Antibody Fv against the DNA polymerase subunit beta: round-by-round notes

The binder covers a strongly acidic surface where a helix meets neighbouring loops and strands. Aspartates and glutamates ring a smaller greasy patch of valine, isoleucine and methionine, so the surface offers both charge and hydrophobic contact. The target is the DNA polymerase subunit beta from unclassified Eubacteriales, possibly one domain of it. Nothing here was tested at the bench: the structures and all effects on binding are model predictions.

Target sequence: MKEITPEIQQMLEELKEEVLKIAGSDVKKIILFGSYARGDYEEESDIDVMILVGSDNSKKYDNEIVDTQTDLCIKYGKVVMPLFYSYQYYKEKENSMPLYINVKNEGVTVYDAA

Starting design, an antibody Fv with a heavy chain (HC) and a light chain (LC): VH: QVQLQESGPGLVKPSETLSLTCTVSGGSISSRGVFLGWIRQPPGKGLEWIGSIFPRGGSSYNPSLKSRVTISVDTSKNQFSLKMNSMTAADTAVYYCARVDLSRGKKSPDGGGRLFDYWGQGTLVTVSS VL: QSALTQPPSVSGAPGQRVAISCTGSSADVYTFGTVHWYQQLPRTAPKLLIYGNSRRPSGVPDRFSGSQSGTSASLVITGLQPEDEADYFCQSRDYITRVRVFGTGTKVTVL

Numbering runs sequentially along each chain, not by an antibody scheme. In the starting model, HC R32 forms salt bridges with target D46 and D48, while LC R93 and R100 pair with D71, and R100 also with D67. HC F35 and F54 pack against T70, and F54 also reaches V66 and Q69. HC L115 and LC H36 and Y51 rest on I74.

Round 1 combines HC F35H and LC Y30D on the starting design. F35, in CDR-H1, packs on target T70; Y30, in CDR-L1, has no steady target contact. Scoring F35H + Y30D suggests poorer binding to the target, so the starting design remains the running best. The model places neither new side chain with confidence. Histidine is more polar than phenylalanine and may suit this packing spot less well, though the pair cannot be separated.

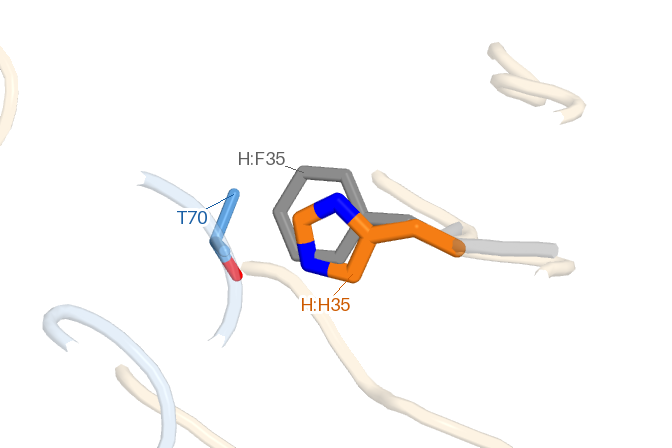
HC F35H near target T70, with the old side chain in gray, the new one in orange and the target's residues in blue. Each close-up shows one of several predicted models, with close polar atoms joined by dashes; a bond that most other predictions lack is treated as absent in the text.

Round 2 combines HC S103G, LC T34L and LC V99R. S103 (CDR-H3) and V99 (CDR-L3) have no steady target contact, and T34 (CDR-L1) only grazes K75. The triple variant's engagement with the target likely intensifies, and all three replacements carry forward. L34 now packs on D71 and K75, R99 forms a salt bridge with D67, and G103 lies lightly against G77, K78 and V79. A positive charge facing an acidic residue is a plausible contributor, but the three changes share the credit.

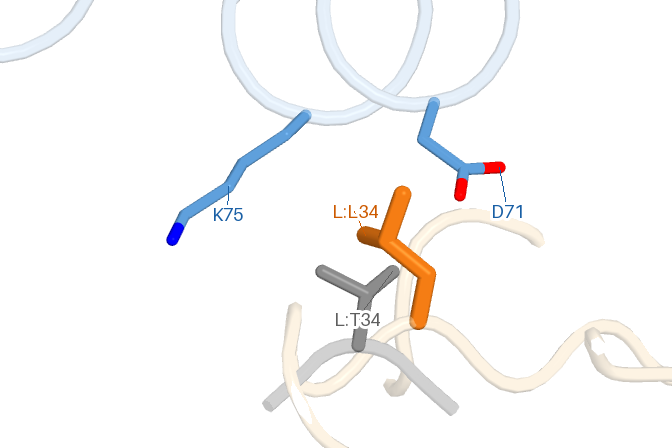
LC T34L near target D71 and K75.

Round 3 combines HC F35L and HC R104T. In the running best F35 packs on V66 and T70, while R104, in CDR-H3, forms a salt bridge with D46 and packs on V79. The grip of the F35L + R104T variant on the target is predicted to tighten, and both replacements are kept. L35 holds on to T70 but not V66, T104 merely skims G77, and HC L102 picks up T70. On balance contacts are lost, so they do not explain the gain.

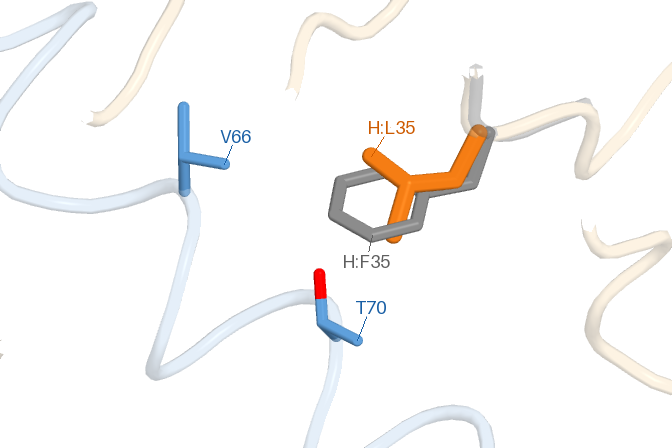
HC F35L near target V66 and T70.

Round 4 combines HC R32K and LC R99E. R32, in CDR-H1, forms a salt bridge with D46, packs on E44 and V79, and hydrogen-bonds to the backbone of E44; R99 now just grazes D67. Scoring R32K + R99E suggests much poorer binding to the target, and the running best stands. K32 keeps only its packing on D46, and E99 has no steady contact. Glutamate puts a negative charge near acidic D67, a likely liability, although the lost arginine contacts could also matter.

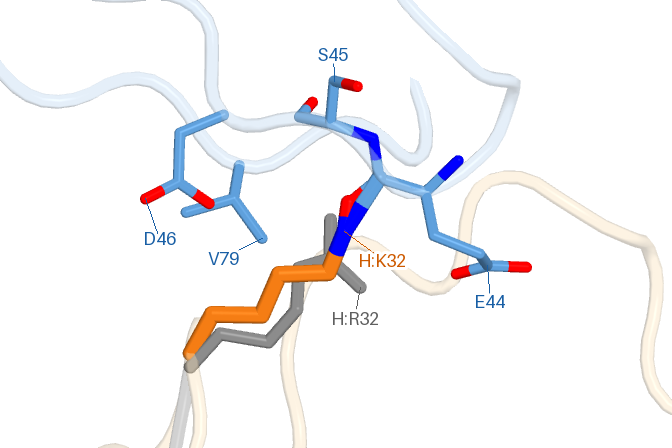
HC R32K near target E44, S45, D46 and V79.

Round 5 combines HC L35Y and HC T104Q. L35 packs on T70, and T104 lies loosely by G77. The L35Y + T104Q variant's engagement with the target likely fades, and neither replacement is kept. Y35 actually packs on both V66 and T70, and Q104 stays near G77 much as before. The contacts therefore do not explain the loss.

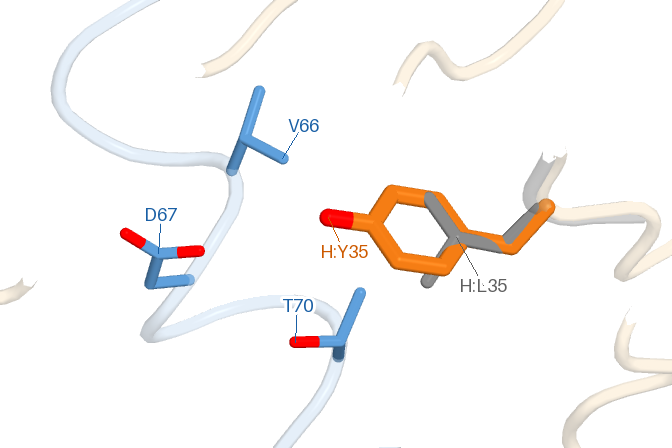
HC L35Y near target V66, D67 and T70.

Round 6 combines HC G103S, LC L34T and LC R99V. G103 sits lightly against C73, G77, K78 and V79, L34 packs on D71, and R99 grazes D67. The grip of the triple variant on the target is predicted to loosen badly, and the running best is unchanged. None of the three new side chains makes steady contact, the binder's pose shifts, and HC L102 loses T70. Giving up a greasy side chain and a positive charge together may contribute, but no single change can be blamed.

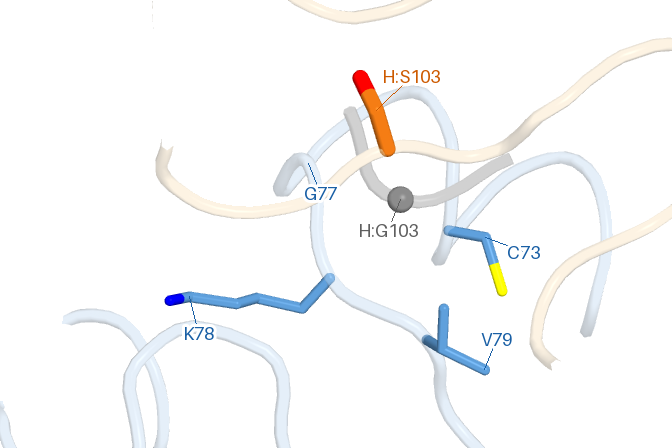
HC G103S near target C73, G77, K78 and V79.

Round 7 tries HC L35K alone, replacing the leucine that packs on T70. Scoring L35K suggests far poorer binding to the target, so L35 stays. K35 finds no steady contact, the pose shifts, and LC R93 loses its salt bridge with D71. A charged side chain probably fits poorly where a hydrophobic one was packed.

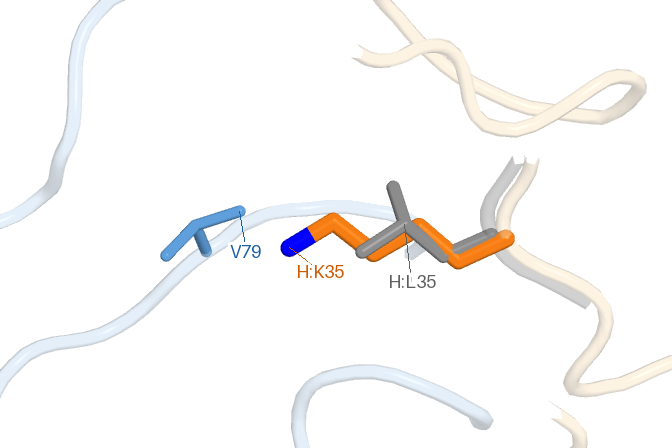
HC L35K near target V79, with the earlier binder laid onto the variant's pose.

Round 8 tries LC G52N, in CDR-L2, where glycine just brushes I74. The G52N variant's engagement with the target likely remains steady, and the running best keeps G52. N52 packs on I74, but a polar side chain against a greasy one may add little.

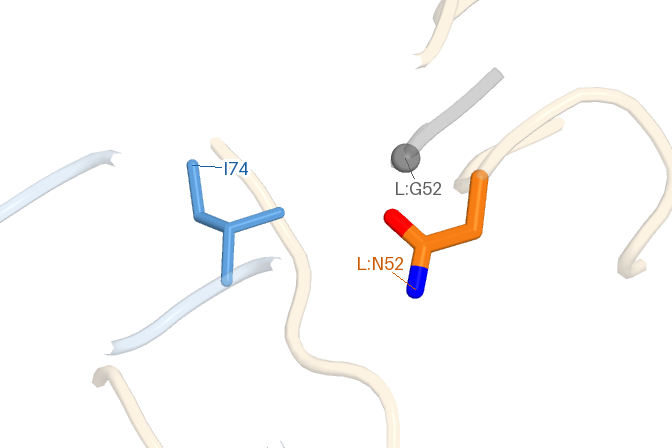
LC G52N near target I74.

Round 9 tries LC L34I, replacing the leucine that packs on D71. The grip of the L34I variant on the target is predicted to neither tighten nor loosen, and L34 is retained. I34 shows no steady contact, yet isoleucine is about as large and as hydrophobic as leucine, which may be why little changes.

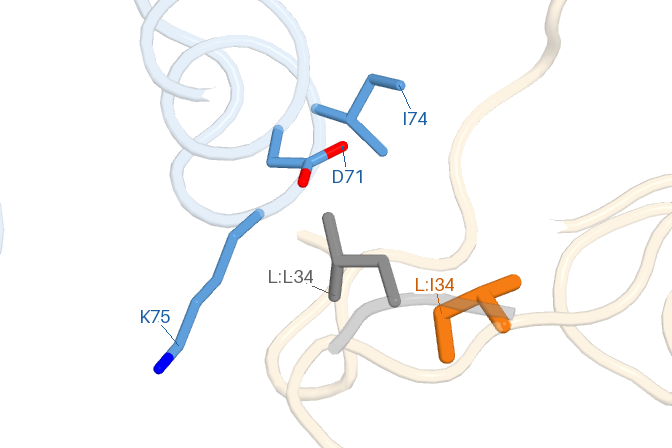
LC L34I near target D71, I74 and K75.

Round 10 combines HC L35M and HC K106M. L35 packs on T70, and K106, in CDR-H3, lightly touches G77. Scoring L35M + K106M suggests far poorer binding to the target, and neither replacement is adopted. M35 still packs on T70 and M106 lies near E43, but the pose shifts. The local contacts do not say why, or which methionine matters more.

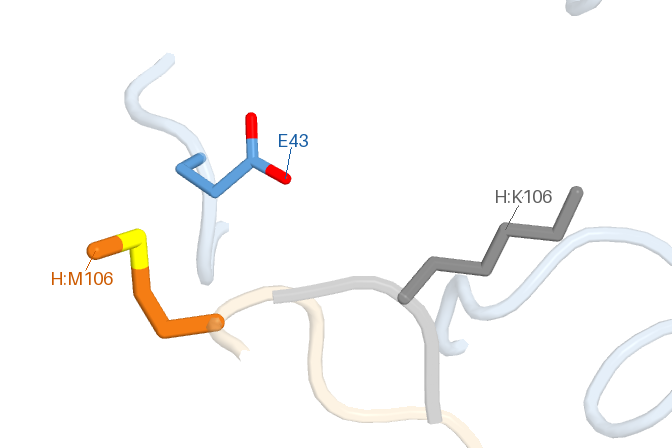
HC K106M near target E43, with the earlier binder laid onto the variant's pose.

Round 11 tries HC G33F, in CDR-H1, where glycine grazes V79. The G33F variant's engagement with the target likely fades, so G33 remains. F33 packs on V79, and neighbouring R32 gains packing on M81. Since contacts increase, the cost may lie in fitting a bulky ring where there was no side chain.

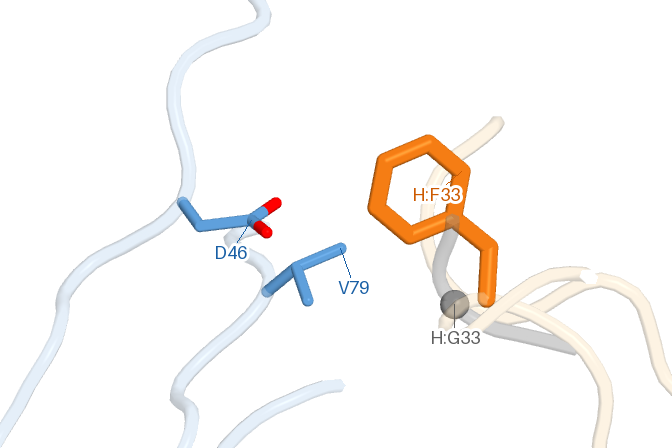
HC G33F near target D46 and V79.

Round 12 combines HC R32K and HC K106G. R32 has its salt bridge with D46 and its contacts with E44 and V79; K106 touches G77 lightly. The grip of the R32K + K106G variant on the target is predicted to hold about level, and the running best is kept. K32 packs on D46 alone, and G106 has no steady contact. Lysine preserves the positive charge beside acidic D46, which may soften the loss.

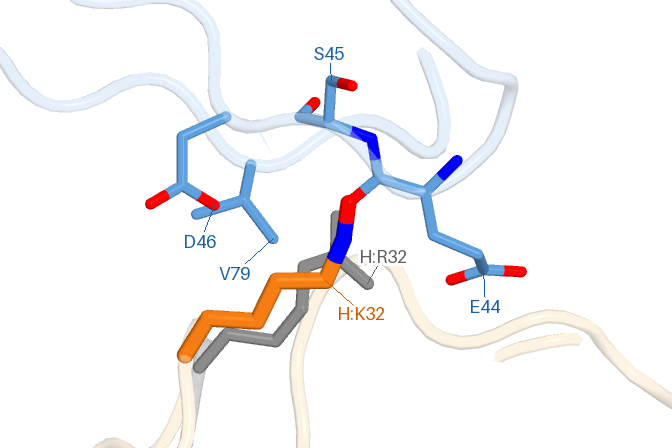
HC R32K near target E44, S45, D46 and V79, here from the variant that also carries K106G.

Round 13 combines HC F54H, HC G58K and HC G103S. F54, in CDR-H2, packs on V66 and Q69; G58, in the same loop, brushes D62, N63 and V66; G103 sits lightly against C73, G77, K78 and V79. Scoring F54H + G58K + G103S suggests far poorer binding to the target, and all three are dropped. None of the new side chains is placed confidently. Swapping phenylalanine for a more polar ring beside V66 may hurt, but the effects are entangled.

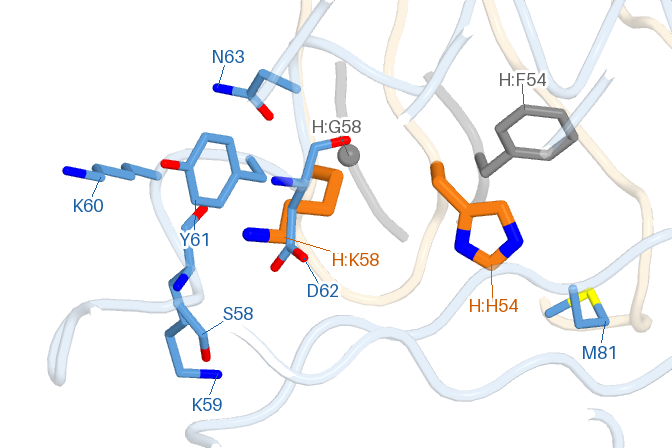
HC F54H and G58K near target residues including D62, N63 and M81, with the variant laid onto the earlier design's pose.

Round 14 tries HC S30D, in CDR-H1, where serine has no steady target contact. The S30D variant's engagement with the target likely intensifies, and D30 joins the running best. D30 does not touch the target either, but nearby R32 gains a salt bridge with D48 and packing on M81. Any benefit is therefore probably indirect.

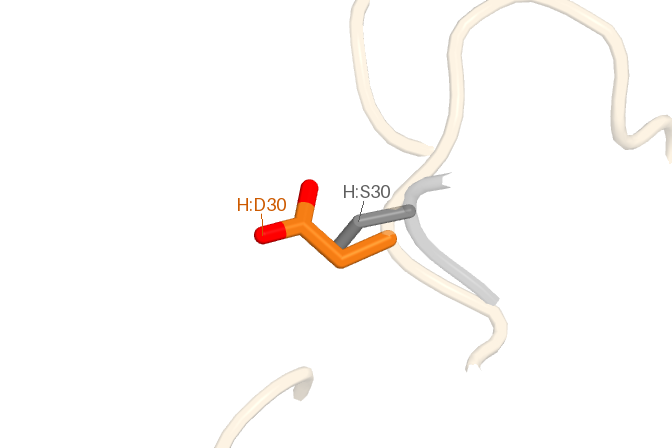
HC S30D, with no target residue close enough to be drawn.

The round 14 design is the overall best, predicted to bind far better than the start. It carries HC S30D, F35L, S103G and R104T with LC T34L and V99R.

Final design: VH: QVQLQESGPGLVKPSETLSLTCTVSGGSIDSRGVLLGWIRQPPGKGLEWIGSIFPRGGSSYNPSLKSRVTISVDTSKNQFSLKMNSMTAADTAVYYCARVDLGTGKKSPDGGGRLFDYWGQGTLVTVSS VL: QSALTQPPSVSGAPGQRVAISCTGSSADVYTFGLVHWYQQLPRTAPKLLIYGNSRRPSGVPDRFSGSQSGTSASLVITGLQPEDEADYFCQSRDYITRRRVFGTGTKVTVL

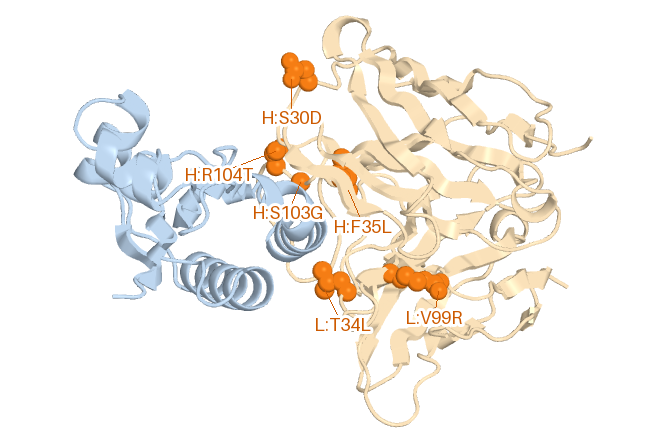
The whole final complex, with the target in pale blue, the binder in pale orange and the side chains that differ from the start as orange spheres.

For this target, the predictions favor positive charge facing the acidic residues. HC R32 answers D46 and D48, HC K107 answers E7, and LC R93 and R100 answer D67 and D71. Lysine at HC 32 looks tolerable in one pairing but not beside LC R99E. At LC 99 arginine is favored, while glutamate and valine appear only in losing combinations. HC 35 favors leucine against T70: lysine alone is costly, and histidine, tyrosine and methionine all fall short in combinations. LC 34 accepts leucine or isoleucine. HC F54 is best left aromatic against V66, and HC G33 left small; glycine also looks safer at HC 103, though serine was tested there only in company. HC D30 helps without touching the target. The main things to avoid are negative charge near D67, lysine at HC 35 and bulk at HC 33. Added contact alone is a poor guide, as G33F and L35Y + T104Q show.